The target is the PDZ domain of the inactivation-no-after-potential D protein from Drosophila melanogaster.

Target sequence: MVTLDKTGKKSFGICIVRGEVKDSPNTKTTGIFIKGIVPDSPAHLCGRLKVGDRILSLNGKDVRNSTEQAVIDLIKEADFKIELEIQTFD

Starting nanobody, numbered sequentially along the chain: ELQLVESGGGLVQAGGSLTVSCAASGRTSSIKVMGWSRQAPGKERELVAVIVNDIIQFYADTVKGRFTISRDNAKNTLYLQMNSLKPEDTAMYYCAANRGYSSNFAYWGQGTQVTVSG

Structure prediction before any mutation:
């Protein structure tokens, strides 16, 4: 669980893409992945997120099957804090 | 400095196949995201395929099932295998990369022309 707070900032600083895990021969894992972290943003400064992480939920809502736009809209609807459930693939 | 050079473009008949390549040189160890974009005459540049950390891949709907992105890290080379080509796939194909600092690609190649005749 990762909490970001954008108080005094323009954004949380995460860039997302809907994609799938490469080389998943028997089970396709699709979802929302972080493709960029903006320098000096809440996401960067928290130090707990990295490019390639999968977002499982946002503020308690399961986003595994959400579109990119649906997740962008959820981020826009959020106030100054969001809570992210993350899966890492390193 | 990071440099990207595309190759493998050319003329191909509709229904045919073609592989384009992108050789990366210079400071390649920090690249997190690579991809292919294309621009047809009179159109905006559009994203075709992305690979993130050599693990996650994304394809534009217009190319799903026909195109495959892959990366050979030992050779620092990005590939786009294009099958079942259509005249609508005719475009300049650009290799692009970023270090994971934004949604936009920071490094671009010069492009390789792919022309599909039908």
């Amino acid at each position: 669980m990762v909490t970001l707070d954008k108080t005094g900032k323009k954004s949380f600083g995460i860039c997302i893409v809907r994609g799938e895990v490469k080389d998943s021969p028997n089970t396709k894992t699709t979802g929302i992945f972080i493709k960029g972290i903006v320098p000096d943003s809440p996401a960067h400064l928290c130090g707990r997120l990295k490019v390639g992480d999968r977002i499982l939920s946002l503020n308690g809502k399961d986003v595994r099957n959400s579109t990119e736009q649906a997740v962008i809209d959820l981020i826009k609807e959020a106030d100054f804090k969001i809570e992210l459930e993350i899966q890492t693939f390193d | 400095e990071l440099q990207l050079v595309e190759s493998g473009g050319g003329l191909v008949q509709a229904g045919g196949s073609l592989t384009v390549s992108c050789a990366a040189s210079g400071r390649t160890s920090s690249i997190k995201v690579m991809g292919w974009s294309r621009q047809a005459p009179g159109k905006e540049r559009e994203l075709v395929a992305v690979i993130v950390n050599d693990i996650i891949q994304f394809y534009a709907d217009t190319v799903k099932g026909r195109f495959t992105i892959s990366r050979d890290n030992a050779k620092n080379t990005l590939y786009l295998q294009m099958n079942s080509l259509k005249p609508e796939d005719t475009a300049m194909y650009y290799c692009a990369a970023n270090r994971g600092y934004s949604s936009n690609f920071a490094y671009w190649g010069q492009g390789t022309q792919v022309t599909v005749s039908g």

All structures and binding outcomes here are computed predictions, not measurements.

## Step 1: D54E/F58Y

The starting binder has no reliable pose, so the contacts of its CDR2 residues Asp54 and Phe58 are unknown. Does D54E/F58Y help or hurt?

It hurts predicted binding. The variant cannot be placed reliably either, leaving the cause unclear. The start remains the template, the best design so far and the basis for the next variant.

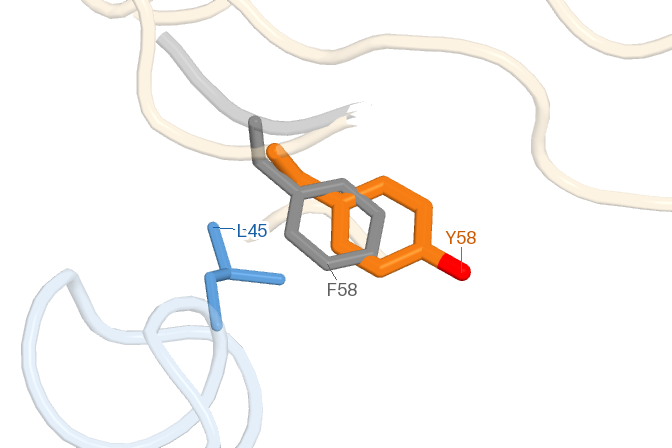
F58Y near target Leu45, with the old binder laid onto the new pose, the old side chain gray, the new one orange and the target blue. Only one of the repeated predictions is pictured each time, with dashes for its possible hydrogen bonds; the text counts only contacts that most of the models share.

## Step 2: Q57T/S103D

Gln57 in the binder's CDR2 and Ser103 in its CDR3 also lack known partners. How does Q57T/S103D change binding?

It boosts predicted binding and becomes the template. In the pose that emerges, Thr57 forms a backbone-to-backbone hydrogen bond with target Glu20, on a strand. Asp103 rests against target Cys15 and makes a salt bridge and a backbone hydrogen bond with Lys35. Either substitution could be responsible.

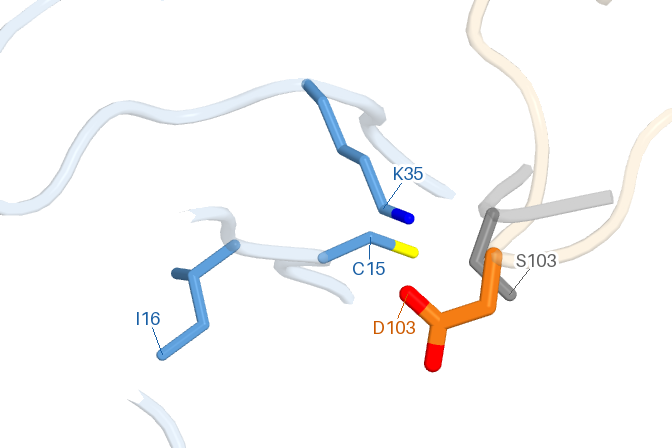
S103D with target Cys15, Ile16 and Lys35.

## Step 3: I56R/S102M

Binder Ile56 sits against target Gly19, Phe33 and Gly52, while Ser102 grazes Cys15. Should I56R/S102M be carried forward?

No; it is predicted to undermine binding, and the pose becomes uncertain. A charged arginine probably suits that nonpolar patch poorly, though the methionine may contribute.

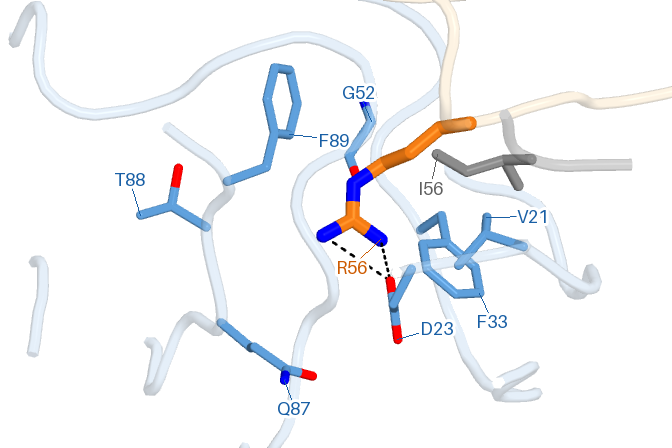
I56R with target Val21, Asp23, Phe33, Gly52 and Phe89.

## Step 4: N53L/T57A

Binder Asn53 hydrogen-bonds to the backbone of target Val51, and Thr57 pairs with target Glu20. Gain, loss or no change from N53L/T57A?

Essentially no predicted change, so the template stays. Leu53 lies against Val51, while Ala57 keeps the backbone bond and touches target Lys22. The backbones of binder Ile55 and Ile69 also bond to Lys22. These contacts may offset the lost Asn53 bond.

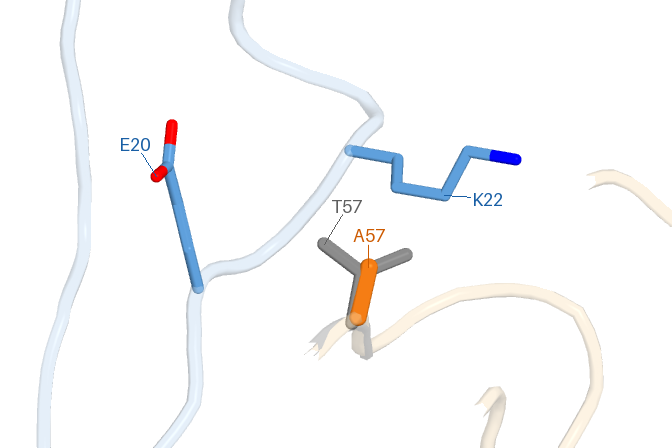
T57A with target Glu20 and Lys22.

## Step 5: I55V

Binder Ile55 only brushes target Glu20, Val21 and Lys22. Does trimming it with I55V help or hurt?

Neither, by prediction, and the template keeps isoleucine. Val55 settles against Val21, suggesting that either branched hydrophobic side chain serves in this pose.

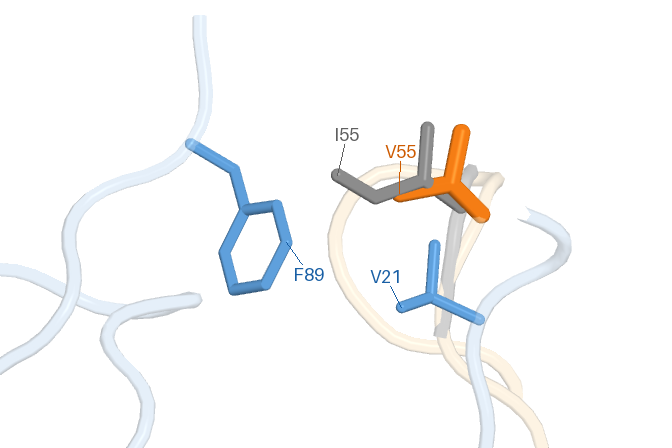
I55V with target Val21 and Phe89.

## Step 6: D54G/G100V

Binder Asp54 has no lasting target contact, while Gly100 in CDR3 shares a backbone hydrogen bond with target Ile37. What does D54G/G100V do to binding?

It boosts predicted binding greatly and becomes the template. Neither new residue holds on to the target, but the pose shifts. Binder Val52 now meets target Gly52, Asn53 switches its hydrogen bond from the backbone of target Val51 to that of Phe89, and Ile55 pairs backbones with target Lys22. The Ile37 bond disappears, as do the contacts of binder Val33 with target Lys35 and binder Ile56 with target Gly19.

The benefit looks indirect. Glycine may let CDR2 turn more easily, and valine may restrict CDR3, but the two effects cannot be separated.

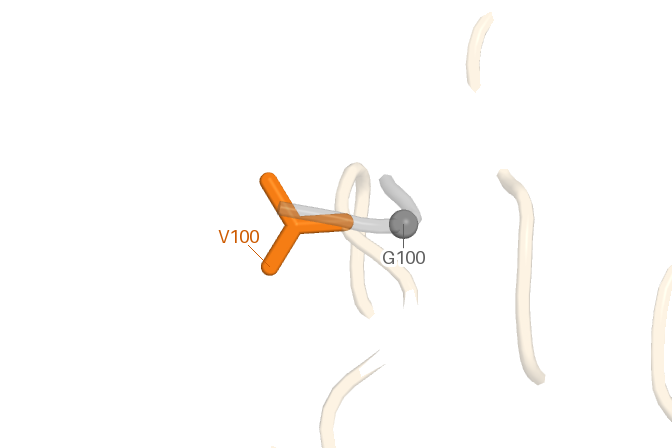
G100V, with the old binder laid onto the new pose and no target residue close enough to draw.

## Step 7: Y59R

Binder Tyr59 makes glancing contact with target Val17. Does Y59R belong in the next round?

No; it weakens predicted binding, even though Arg59 forms a salt bridge with target Glu20. The contacts do not explain the loss, although exposed salt bridges often add little because water solvates both charges well.

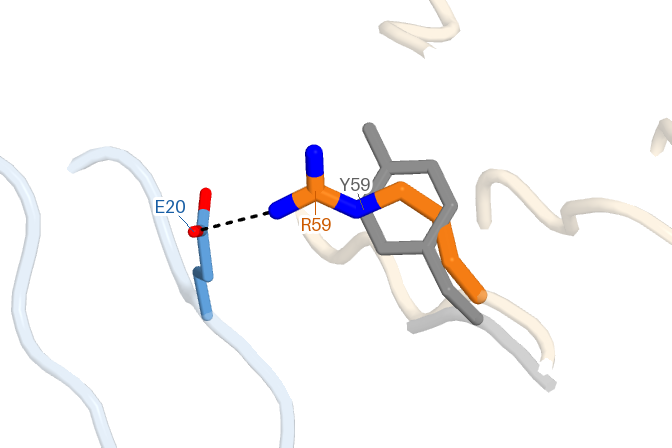
Y59R with target Glu20.

## Step 8: T57Y/Y101V

Binder Thr57 pairs with target Glu20, while Tyr101 leans on target Lys50 and shares a backbone bond with Val51. Is T57Y/Y101V a gain, a loss or neither?

A large predicted loss. Tyr57 keeps the backbone bond and presses against target Glu20 and Lys22. Val101 touches Val51 but loses both of tyrosine's interactions. Binder Ile55 and Asp103 gain contacts with target Asp23 and Ile37, respectively, while binder Val52 and Ile56 lose theirs with Gly52 and Val21. Extra bulk at 57, shorter reach at 101, or both may be at fault.

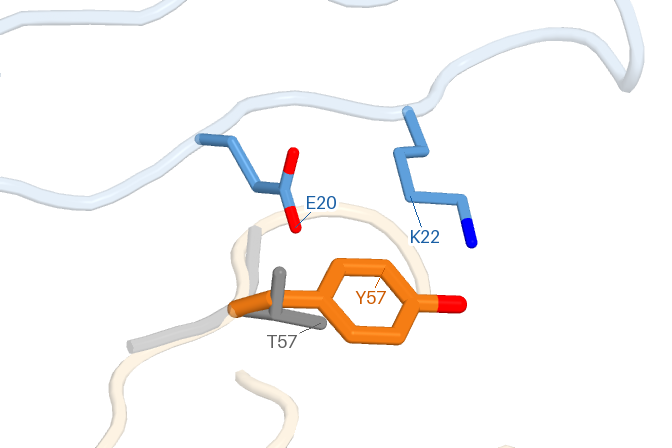
T57Y with target Glu20 and Lys22.

## Step 9: T57Q

Binder Thr57 holds target Glu20 through the backbone alone. Does restoring the starting glutamine with T57Q help or hurt?

It hurts computed binding. The backbone bond survives, but binder Ile55 and Ile56 both lose contact with target Val21. A compact residue at 57 may let its neighbors sit closer, which fits alanine being tolerated in step 4. Threonine therefore probably contributes to the gain in step 2.

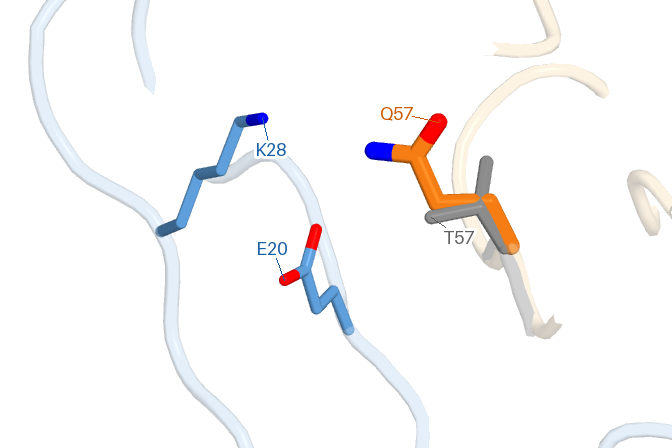
T57Q with target Glu20 and Lys28.

## Step 10: N53K/I56V

Binder Asn53 bonds to the backbone of target Phe89, and Ile56 nestles among target Val21, Phe33, Gly52 and Phe89. How does N53K/I56V affect binding?

It sharply erodes predicted binding. Lys53 loses the hydrogen bond and only skims target Phe89 and Asp90. Val56 no longer reaches Gly52, and binder Ile55 comes off Val21. The missing bond and the looser packing are both plausible causes.

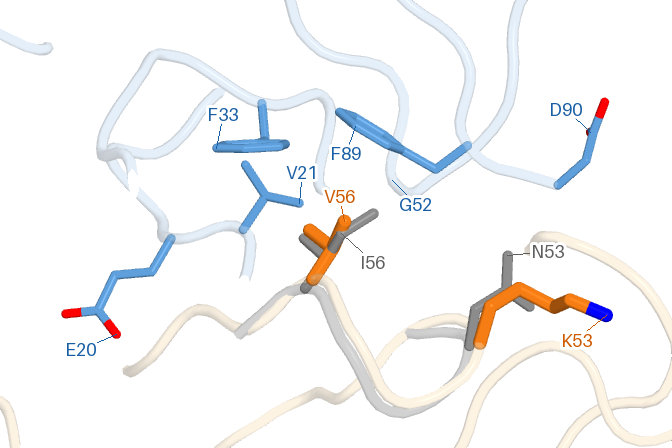
N53K/I56V with target Glu20, Val21, Phe33, Gly52, Phe89 and Asp90.

## Step 11: N53H/F58L

Binder Phe58 lies across target Val17 and Lys35, while Asn53 bonds to target Phe89. Should N53H/F58L join the template?

No; it badly undermines modelled binding. Yet His53 keeps the bond and touches target Asp90, and Leu58 adds target Phe33 to the existing partners. Only the contact between binder Ile55 and Phe89 disappears, so the contacts explain little of this large drop.

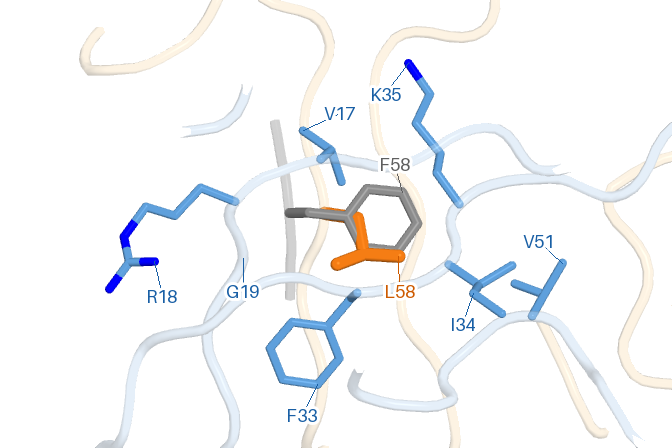
F58L with target Val17, Phe33, Lys35 and nearby residues.

## Step 12: I56N

Binder Ile56 covers the patch formed by target Val21, Phe33, Gly52 and Phe89. Gain, loss or no change from the similarly sized but polar I56N?

A large predicted loss, with no dependable pose left. Burying an amide without hydrogen-bond partners is costly, so this single substitution suggests that position 56 needs a hydrophobic side chain.

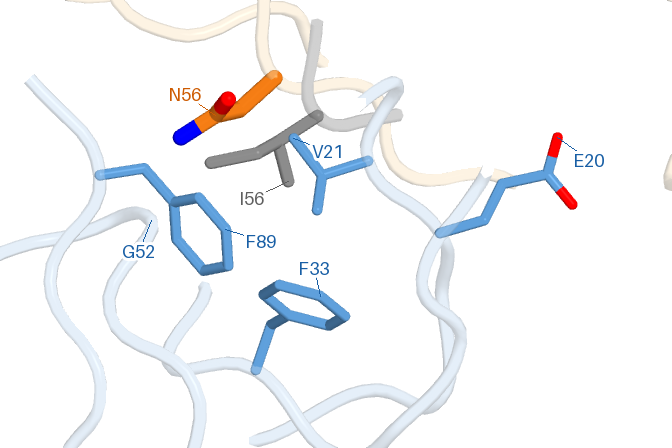
I56N with target Glu20, Val21, Phe33, Gly52 and Phe89.

## Step 13: V52I/F58H

Binder Val52 touches target Gly52, and binder Phe58 covers Val17 and Lys35. Does V52I/F58H help or hurt?

It hurts predicted binding severely, and the pose moves. Ile52 now meets target Lys35 and Val51, while His58 keeps Val17 and bonds to the backbone of target Arg18. Binder Tyr101 picks up target His44, Asn53 swings from target Phe89 back to Val51, and Ile55 loses target Lys22 and Phe89. Undoing the contacts gained in step 6 may be the cost, though either substitution could trigger it.

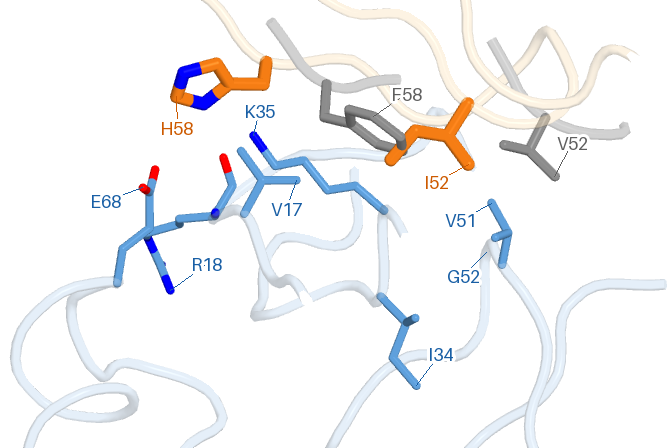
V52I/F58H with target Val17, Arg18, Lys35, Val51 and Gly52.

## Step 14: V52E/N53K

Binder Val52 and Asn53 engage target Gly52 and the Phe89 backbone, respectively. How does charging both positions with V52E/N53K change binding?

It erodes computed binding heavily, and the binder can no longer be placed with confidence. Glutamate may be hard to bury against Gly52, but Lys53 also appears in the poorly ranked variant of step 10 and could share the blame.

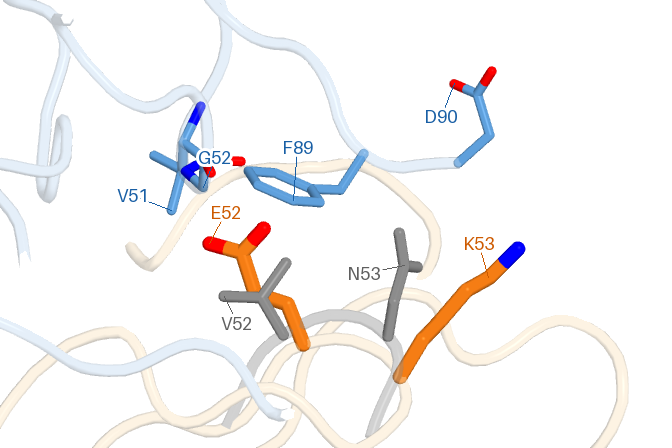
V52E/N53K laid onto the template's pose, with target Val51, Gly52, Phe89 and Asp90.

## Step 15: R99T/Y101L

Binder Arg99 has no consistent partner, while Tyr101 contacts target Lys50 and the Val51 backbone. Is R99T/Y101L worth keeping?

No; predicted binding is far weaker. Leu101 still touches Lys50 but loses the backbone bond, and binder Val52 leaves target Gly52. Both losses also accompany Val101 in step 8, which points toward position 101, although neither step isolates it.

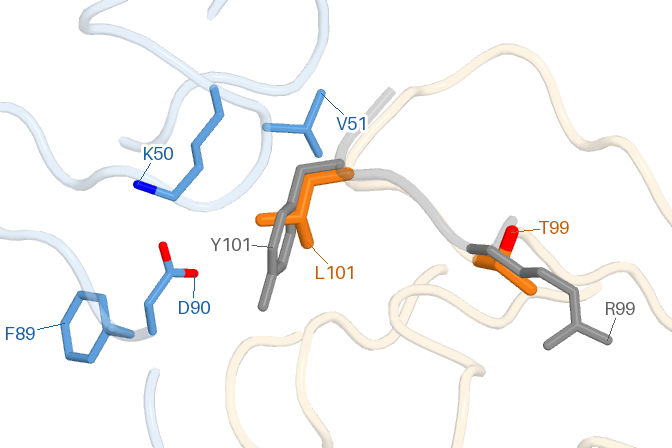
R99T/Y101L with target Lys50, Val51, Phe89 and Asp90.

## Step 16: T57R

Binder Thr57 pairs with the backbone of the target's acidic Glu20. Does T57R bring a gain, a loss or no change?

A large predicted loss, leaving no trustworthy pose. Despite the opposite charge nearby, arginine may simply be too big, in keeping with the glutamine and tyrosine variants.

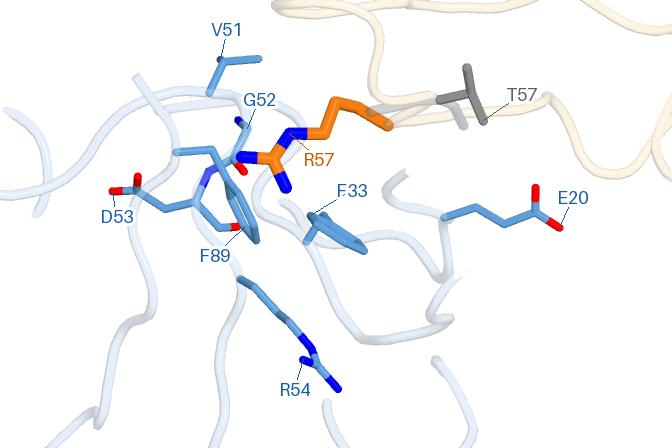
T57R laid onto the template's pose, with target residues including Glu20, Phe33, Asp53 and Arg54.

## Step 17: I55N

Binder Ile55 rests on target Val21 and Phe89 and pairs backbones with Lys22. Does I55N help or hurt?

It hurts predicted binding greatly. Asn55 keeps Val21 and the backbone bond but loses Phe89, while binder Phe58 gains target Phe33. Since valine is tolerated in the earlier pose, nonpolar character probably matters more here than exact size.

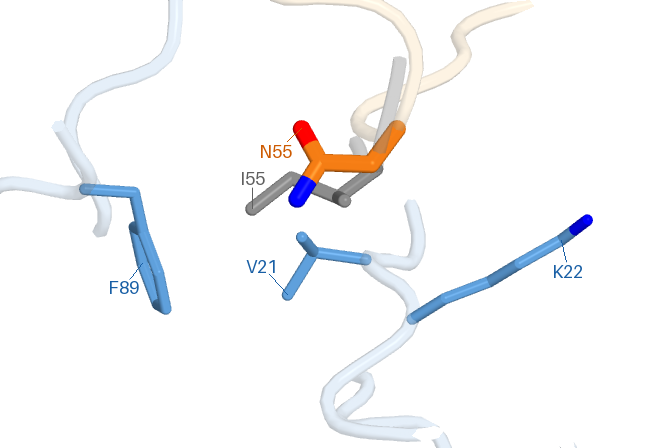
I55N with target Val21, Lys22 and Phe89.

## Step 18: Y101R

Binder Tyr101 lies along a target loop, touching Lys50 and bonding to the Val51 backbone. What does Y101R do to binding?

It boosts predicted binding and becomes the template. Arg101 keeps both interactions, adds hydrogen bonds to the backbones of target Val51 and Phe89, and forms salt bridges with target Asp53 and Asp90. Binder Asp103 also gains a bond to the backbone of target Ile37. Arginine's long stem seems to preserve the packing while its charged tip reaches an acidic site.

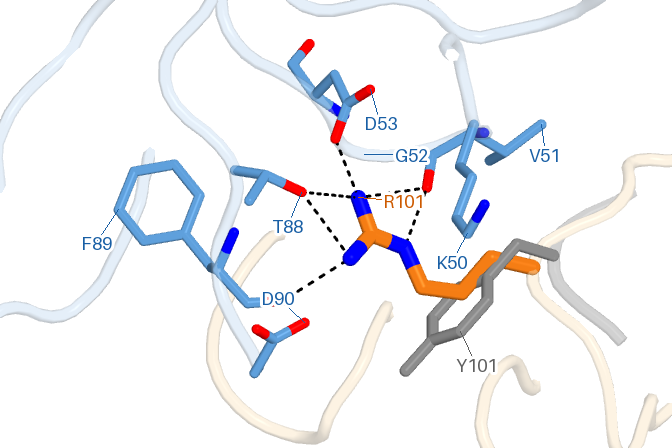
Y101R with target Lys50, Val51, Asp53, Phe89 and Asp90.

## Step 19: D103L

Binder Asp103 touches target Gly36 and Val51 and bonds to the Ile37 backbone. Should D103L be adopted?

It is optional; predicted binding is about the same, and the template keeps aspartate. Leu103 gives up the hydrogen bond and lies against target Lys35 and Val51, apparently an even trade.

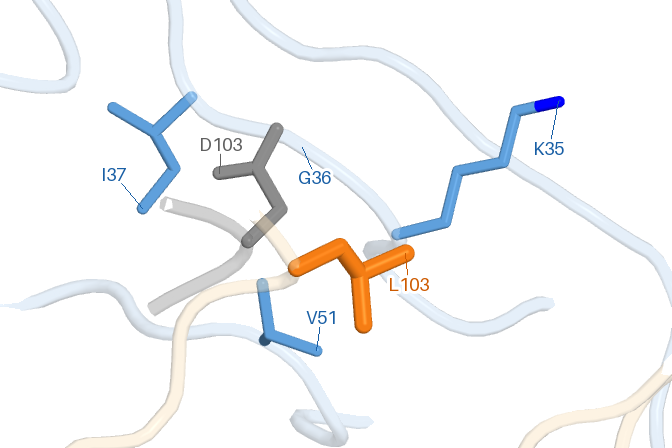
D103L with target Lys35, Gly36, Ile37 and Val51.

## What this target wants

The best design is the variant from step 18, carrying D54G/Q57T/G100V/Y101R/S103D. Its predicted binding ranks far above the start's, and its interface is modelled with moderate confidence.

Final sequence: ELQLVESGGGLVQAGGSLTVSCAASGRTSSIKVMGWSRQAPGKERELVAVIVNGIITFYADTVKGRFTISRDNAKNTLYLQMNSLKPEDTAMYYCAANRVRSDNFAYWGQGTQVTVSG

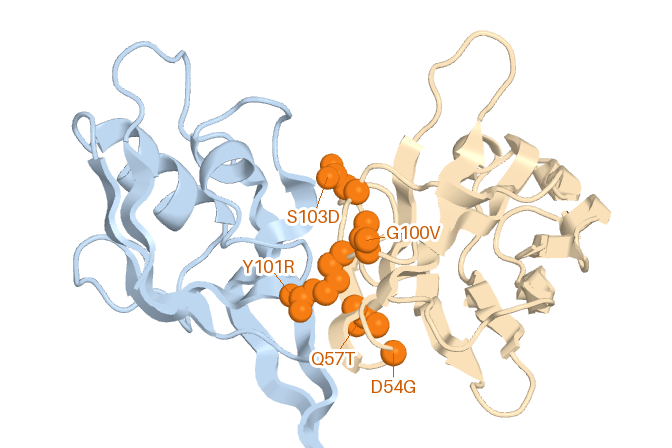
The final complex, with the target pale blue, the binder pale orange and the side chains that differ from the start as orange spheres.

The predictions favor a CDR2 that runs alongside a target strand, with binder positions 55 and 57 pairing backbones with Lys22 and Glu20. Hydrophobic side chains at 55 and 56 cover the target surface around Val21, Phe33 and Phe89, and asparagine at either is very costly. Position 57 does best with a compact residue such as threonine.

Around this core, the predictions favor keeping binder Val52 against target Gly52, Asn53 on the Phe89 backbone, and Phe58 over Val17 and Lys35, although all three are tested only in double substitutions. Binder Gly54 and Val100 are favored as a pair, probably for their effect on loop shape. In the framework, Lys64 forms a salt bridge with Glu68 on a target helix, while binder Asp61 puts a like charge near that glutamate; neither position is tested.

In CDR3, the preferred anchor is arginine at 101, long enough to lie along target Lys50 and charged to meet Asp53 and Asp90. Position 103 accepts aspartate or leucine. The predictions argue against polar residues at 55 and 56, long side chains at 57, and adding arginine merely because an acid is nearby, as at 57 and 59.